User: An aspartate sits beside a patch of aromatic side chains on my target, a DUF1311 domain-containing protein from Betaproteobacteria. What does an 87-residue minibinder need at that site?

Target: MKTVALAGWVMTLLIAPVGAQTGTAASRQAELEAEALKNCEANQTSLNLCSFHRYKKGDAELNRTYQAQLARMTSKVDAQRYREAQRAWLKYAEADCLFRNGPREDSGTIWPLLQNTCLAEHTEARLRILQQYLNCTQDGCPGQ

Starting binder: MSRKDREELIKLAEAFAEAAENGDEIEMAQLLFEIKRFLRMYIDDDNSELKRQYEKLEGAKSEEEAYRFLEEFLQKLKADDDDDKKR

Co-folded model of the target and the binder:
């Protein structure tokens, strides 16, 4: 497995045929993830890639929801409080996952699975809260 | 952005450089994603330099281009950190 990855990497360094590798970094990662999604439990690499996909999917939706709520806010003070709350949430989620999973170093091959899963769970929970703010139809909704 | 936040961002960028040296493309992708997520939380503080760097990373058309942008950004982060320590 490492020799195949090294051989692919070396070929990219030695030869740069532009037409064969258009959008190469994003395209290769997307292909690796698509293959892993066919069977996430096939091996540790697939578990790590599938958990990363889950994390990225949740983050994209969270950012879209965050920006949508921010865009409709008219009070500068409320908007700043909203941004500060989101920043505090991010720091909390990272600290909690550091506590649960330890640091990136010396955690072995399972660490990306544990970390991505932890961050995905935090992200999905935060998304539900921000969706409630954005979809609020009552009087006195946050940020109105 | 605080000095502590800048130090953490420097650590992430250094980890990306190490992953690049090792040819670990999956780790590079994860670290690039984490760096962009970190920057996204701070670009609305009227920090045009961070916003410019974030937009460069989002617009990168290849892994090599993203690495070059991040390397330039890391140099700026370290220079600013050194200046703060001298003060």
């Amino acid at each position: 497995m490492k020799t195949v990855a090294l051989a692919g990497w070396v070929m990219t360094l030695l030869i740069a045929p532009v037409g064969a590798q258009t959008g190469t970094a994003a395209s290769r990662q997307a292909e690796l993830e698509a293959e892993a999604l066919k069977n996430c439990e096939a091996n540790q690499t697939s578990l790590n890639l599938c958990s990363f996909h889950r994390y990225k999917k949740g983050d994209a939706e969270l950012n879209r929801t965050y920006q949508a709520q921010l865009a409709r806010m008219t009070s500068k003070v409320d908007a700043q409080r909203y941004r500060e709350a989101q920043r505090a949430w991010l720091k909390y989620a990272e600290a909690d996952c550091l506590f649960r999973n330890g640091p990136r170093e010396d955690s072995g091959t399972i660490w990306p699975l544990l970390q991505n899963t932890c961050l995905a769970e935090h992200t999905e929970a935060r998304l539900r809260i921000l969706q409630q703010y954005l979809n609020c139809t009552q009087d006195g909704c946050p940020g109105q | 952005m605080s000095r502590k936040d800048r130090e953490e961002l420097i650590k992430l960028a250094e980890a990306f450089a190490e992953a690049a040296e090792n040819g670990d493309e999956i780790e590079m992708a994860q670290l690039l994603f984490e760096i962009k997520r970190f920057l996204r939380m701070y670009i609305d503080d009227d920090n045009s330099e961070l916003k410019r760097q974030y937009e460069k990373l989002e617009g990168a058309k290849s892994e090599e281009e993203a690495y070059r942008f991040l390397e330039e950004f890391l140099q700026k982060l370290k220079a600013d950190d050194d200046d703060d320590k001298k003060r």

Reply: The binder's second helix lies across that aspartate, the target's D59, and its neighbours F52 and Y55. All structures and outcomes here are computed, not measured.

User: Start with G23T and E63T. The binder's loop residue G23 has no steady contact, while E63 in helix 4 touches target A25 and forms a salt bridge with target R28. Is this variant tighter or looser?

Reply: Neither; predicted affinity is about the same, so the start remains the working design. T23 makes no steady contact and T63 only grazes target A25, suggesting that this salt bridge is dispensable.

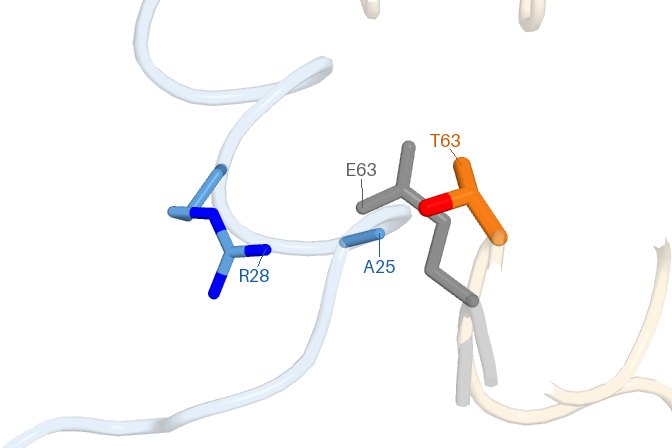
E63T is shown near target A25 and R28, with the old side chain gray, the new one orange and target residues blue. Dashes in these pictures mark polar contacts in a single prediction; the text goes by what most predictions agree on, which may be fewer bonds.

User: How do E25D and F33R in helix 2 affect recognition? E25 pairs with target R28, and F33 rests against target F52, Y55, K56 and D59.

Reply: Predicted recognition suffers greatly, and both swaps are dropped. The binder cannot be placed reliably, so its new contacts are unknown. Replacing a ring in an aromatic patch with a flexible, charged chain is a plausible cause, though E25D may contribute.

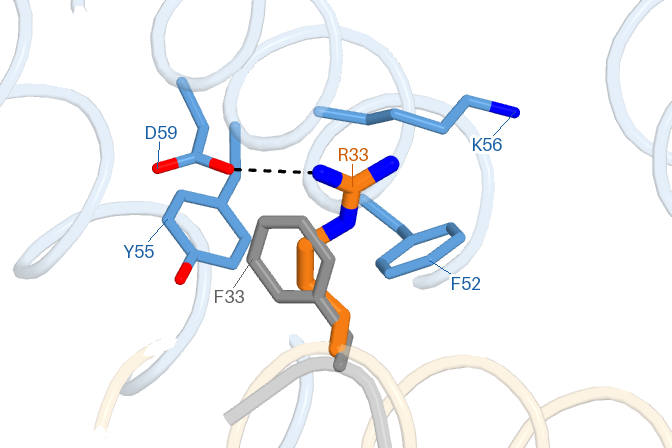
F33R is shown with target F52, Y55, K56 and D59.

User: What happens with F33Y, R37L and S62Y? F33 covers that same patch, and loop residue S62 brushes target A25. R37 in helix 2 forms a salt bridge with target D59, hydrogen-bonds to target Y55 and T123, and touches target W89.

Reply: Binding likely goes down, so the working design stays. Y33 keeps the patch and adds a hydrogen bond to target D59, L37 touches only target Y55, and Y62 grazes target T24. The binder shifts, and its R40 loses a hydrogen bond to target N63. Sparser contact around 37 and 40 may explain the decline.

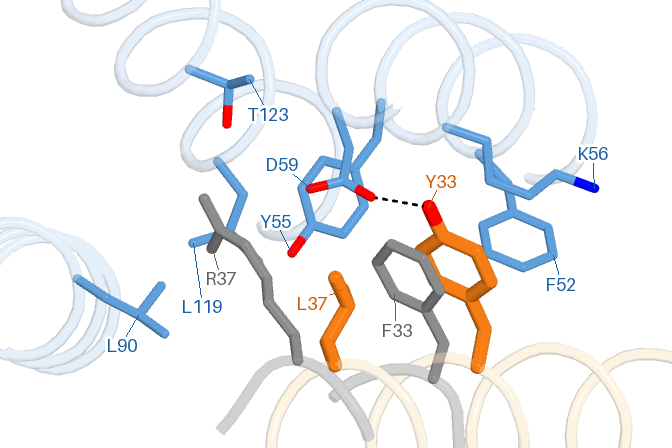
F33Y and R37L are shown with target F52, Y55, K56 and D59.

User: Tell me plainly whether L12V with R37I helps or harms. L12 in helix 1 has no steady contact, and R37 has the polar network just described.

Reply: It helps predicted binding, and this becomes the working design. V12 makes no steady contact, while I37, in a shifted pose, fits against target Y55, D59 and L90. A compact, branched hydrophobe may suit that partly nonpolar surface well enough to offset the lost salt bridge, although L12V could share the credit.

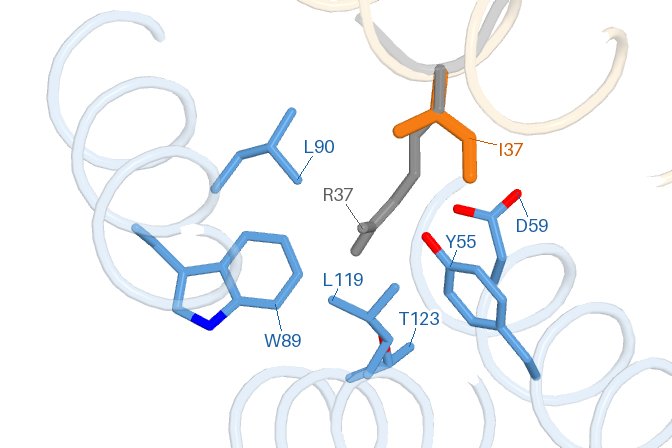
R37I is shown with target Y55, D59, W89 and L90.

User: True or false: A20D with K78M would favor binding. A20 in helix 1 touches target V4, and K78 in helix 4 has no steady partner.

Reply: False; predicted binding is essentially unaffected, and neither is kept. D20 meets target L13, and M78 finds no partner. As the pose shifts, binder E63 trades target A25 and A26 for a hydrogen bond to the target's Q29 backbone, perhaps an even exchange.

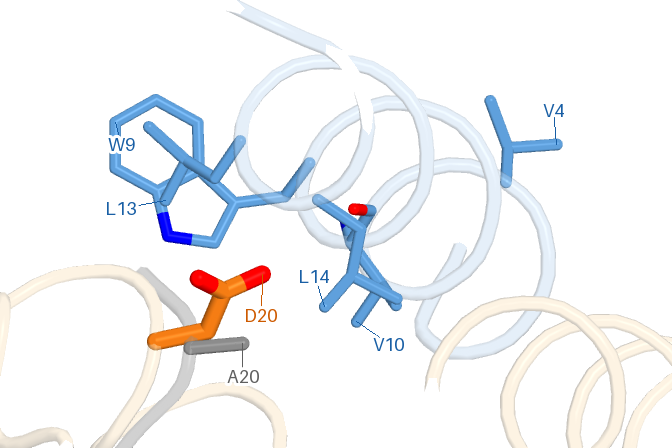
A20D is shown with target V4, W9 and L13.

User: Is the E25L, L31T variant tighter or looser? In helix 2, E25 pairs with target R28 and L31 leans on target R104.

Reply: Neither, by prediction, so the working design stands. The pose shifts, L25 lies against target R28, and T31 scarcely reaches target R104. Packing along arginine's carbon chain may substitute for pairing with its charge.

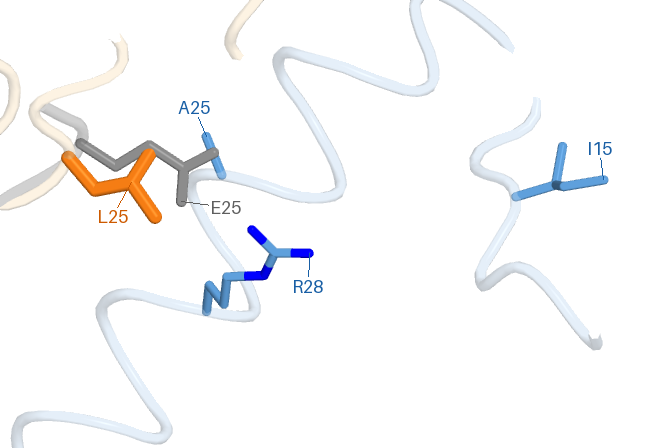
E25L is shown with target I15, A25 and R28.

User: Help me understand Q30Y with M41Y, both in helix 2. Q30 touches target F52 and hydrogen-bonds to target N116. M41 contacts target Q86, R87 and L90, with a backbone hydrogen bond to R87.

Reply: Predicted recognition improves, and both swaps join the working design. Y30 sits against target F52 and P112. Y41 contacts target Y66, Q86 and L90, hydrogen-bonds to Q86 and keeps the backbone bond.

The shifted pose brings binder R40 against target Y66, but breaks binder D45's salt bridge to target R87 and puts binder E34 near the like-charged target E94. The rings' broad packing probably outweighs those costs, though neither swap is isolated.

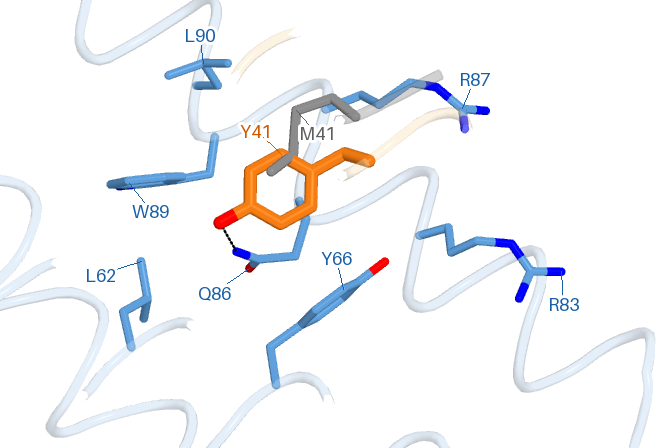
M41Y is shown with target Y66, Q86, R87 and L90.

User: What happens with Y30I and R40Y? Y30 contacts target F52 and P112. R40 in helix 2 pairs with target D59, hydrogen-bonds to target N63 and touches target Y66.

Reply: Binding likely falls sharply, and the variant is dropped. The binder docks differently, with I30 on target L32 and T45, and Y40 on target F52, Y55 and K56, hydrogen-bonding to D59. Losing the ring at 30, the arginine at 40 or both may remove what holds the helix in register.

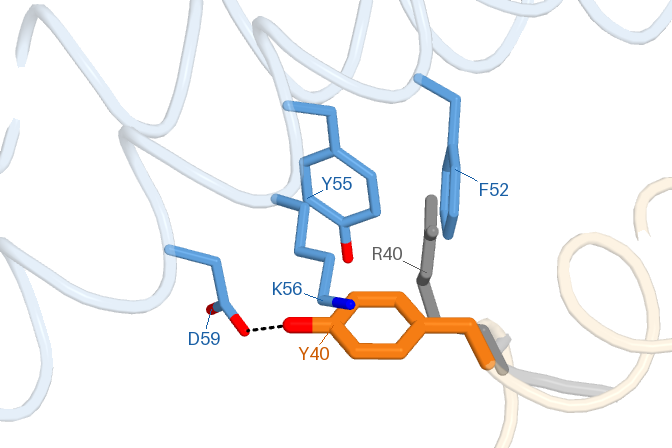
R40Y is shown with target F52, Y55, K56 and D59, with the old binder laid onto the new pose.

User: Does F33H with E71Q help or harm? F33 covers target F52, Y55, K56 and D59, while E71 in helix 4 has no steady contact.

Reply: Neither, really, in the prediction, and they are not kept. H33 covers the same residues, and Q71 has no partner. Binder I43 gains a backbone hydrogen bond to target R83, while binder L31 leaves target R104. A smaller flat ring seems adequate at 33.

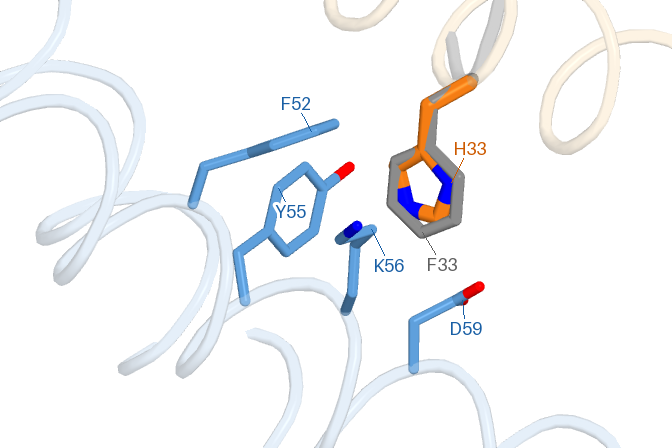
F33H is shown with target F52, Y55, K56 and D59.

User: True or false: E27Q, I37K and R40K together would favor binding. Along helix 2, E27 pairs with target R104, I37 contacts target Y55, D59 and L90, and R40 engages target D59, N63 and Y66.

Reply: False; they are predicted to disfavor it strongly and are dropped. Both lysines pair with target D59, and K37 also hydrogen-bonds to target Y55, but K40 lacks arginine's hydrogen bond to target N63. Q27 still touches target R104, yet in the shifted pose R104 loses its salt bridges to binder positions 27 and 34 and its contact with binder L31. Those losses, or the cost of partly burying lysine's charge, may be responsible.

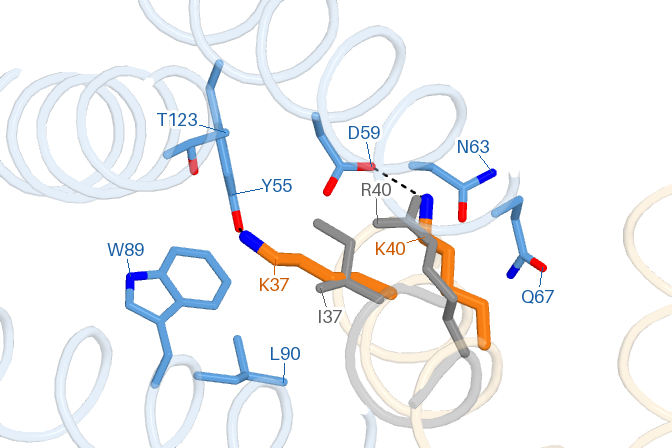
I37K and R40K are shown with target Y55, D59, N63 and L90.

User: Is the E71Q, K78Q variant tighter or looser? Neither helix 4 residue has a steady target contact.

Reply: Computed affinity roughly matches the working design, which stays. The pose shifts, but neither glutamine engages the target, probably explaining the lack of effect.

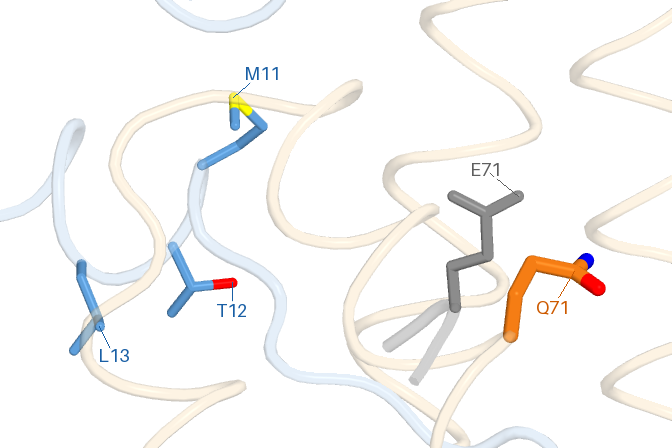
E71Q is shown with target M11, T12 and L13.

User: How do A13I, A15K and E25V affect recognition? The helix 1 alanines have no steady contacts, while E25 rests on target R28 and pairs with its charge.

Reply: Predicted recognition improves, and all three enter the working design. K15 forms a salt bridge with target E105, V25 lies against target R28, and I13 has no steady partner. Binder I43 gains a backbone bond to target R83, and binder E63 reaches target S27 and the R28 backbone. Meanwhile, binder L31 and E34 release target R104, and binder R40 leaves target Y66. The new charge pair and backbone bonds may drive the gain, but no single swap can claim it.

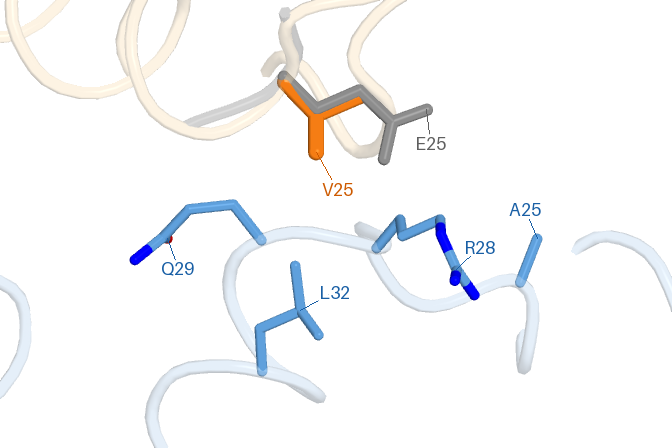
E25V is shown with target A25, R28, Q29 and L32.

User: What happens with Y30W and R40N? Y30 sits on target F52 and P112, and R40 bonds to target D59 and N63.

Reply: Binding likely drops a long way, so neither is kept. W30 retains target F52 and hydrogen-bonds to target N116, but loses P112. N40 bonds to target N63 without a salt bridge to D59. The shifted binder also loses the links from K15 to target E105 and Y41 to target L90. Asparagine may lack the necessary reach and charge, or tryptophan's bulk may displace the helix.

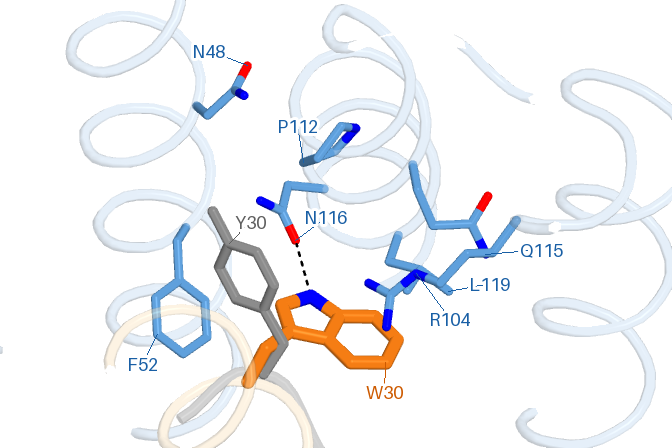
Y30W is shown with target F52, P112 and N116.

User: Plainly, does Y42F with E71Q help or harm? Y42 in helix 2 rests on target R87, and E71 has no steady partner.

Reply: Neither is the prediction, so the working design holds. F42 keeps that contact and Q71 makes none, while binder E63 leaves target S27. The hydroxyl at 42 appears unnecessary.

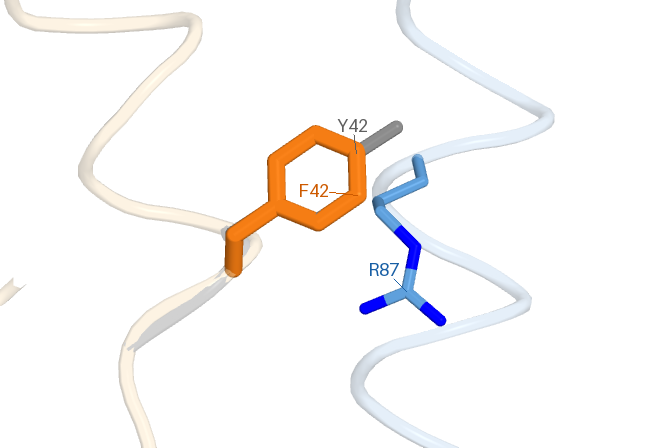
Y42F is shown with target R87.

User: True or false: I10F with E21Q would favor binding. Both helix 1 positions lack steady target contacts.

Reply: False; modelled binding is about the same, and neither is kept. The new side chains also lack partners. A shift brings binder I13 and A17 onto target W9 and binder R40 onto target Y66, but the contacts don't explain why this yields no gain.

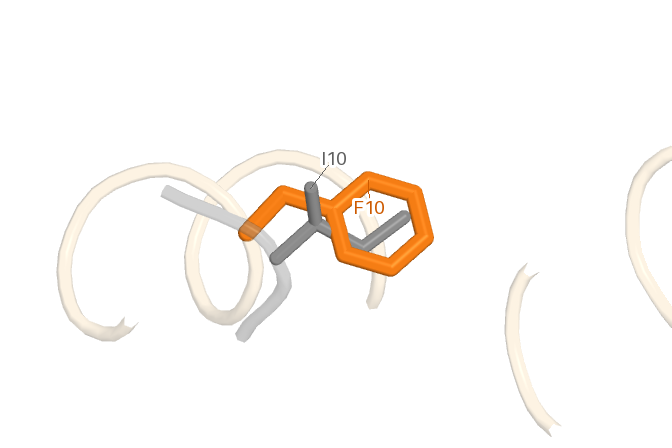
I10F is shown with the old binder laid onto the new pose and no target residue near enough to draw.

User: Is the E21Q, Y42F, E71Q variant tighter or looser? Of these, only Y42 has a steady contact, with target R87.

Reply: Neither; expected affinity is about level, and the working design stays. F42 retains target R87, and the glutamines make no steady contact. Binder R40 gains target Y66, while binder K15 and I43 lose their bonds to target E105 and R83, suggesting that neither bond is essential.

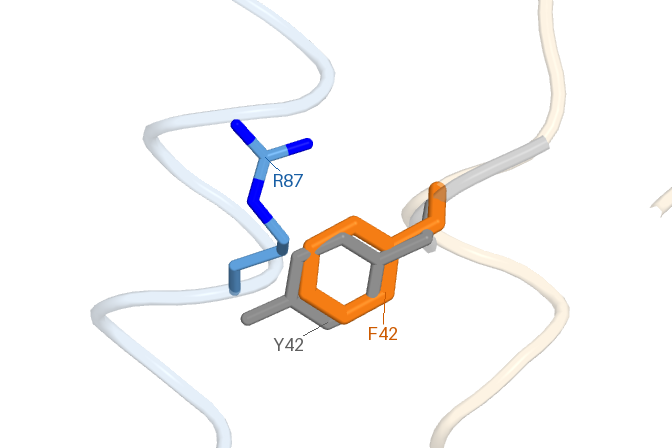
Y42F is shown beside target R87.

User: Which design comes out best, and what does this target want?

Reply: The best carries L12V, A13I, A15K, E25V, Q30Y, R37I and M41Y. It is predicted to bind far better than the start, with a confidently modelled interface.

Final binder: MSRKDREELIKVIEKFAEAAENGDVIEMAYLLFEIKIFLRYYIDDDNSELKRQYEKLEGAKSEEEAYRFLEEFLQKLKADDDDDKKR

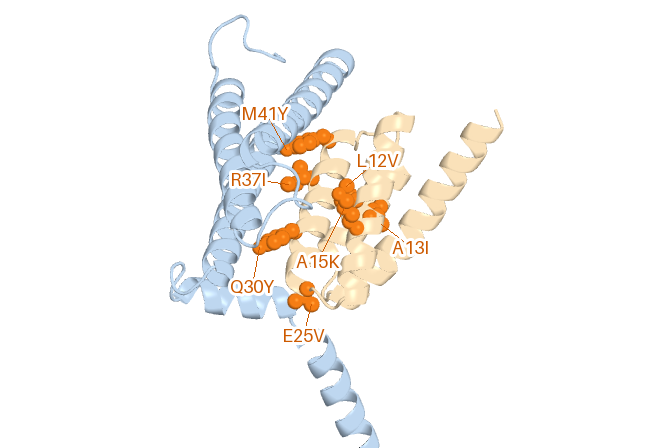
The final complex is shown with the target pale blue, the binder pale orange and side chains that differ from the start as orange spheres.

The predictions favor an interface carried by the binder's helix 2: tyrosine at 30 against target F52 and P112, phenylalanine or histidine at 33 over the aromatic patch, isoleucine at 37 beside target Y55 and L90, and tyrosine at 41 reaching target Y66 and Q86. They also favor keeping binder R40 on target D59 and N63, and binder E27 on target R104. Every variant replacing R40 fares far worse, though each includes other swaps.

Binder position 25 accepts a hydrophobe, 42 accepts phenylalanine, and the swaps at 71 and 78 make little difference. Although the swaps are never tested singly, the predictions argue against arginine at 33, leucine or lysine at 37, and changing Y30 and R40 together.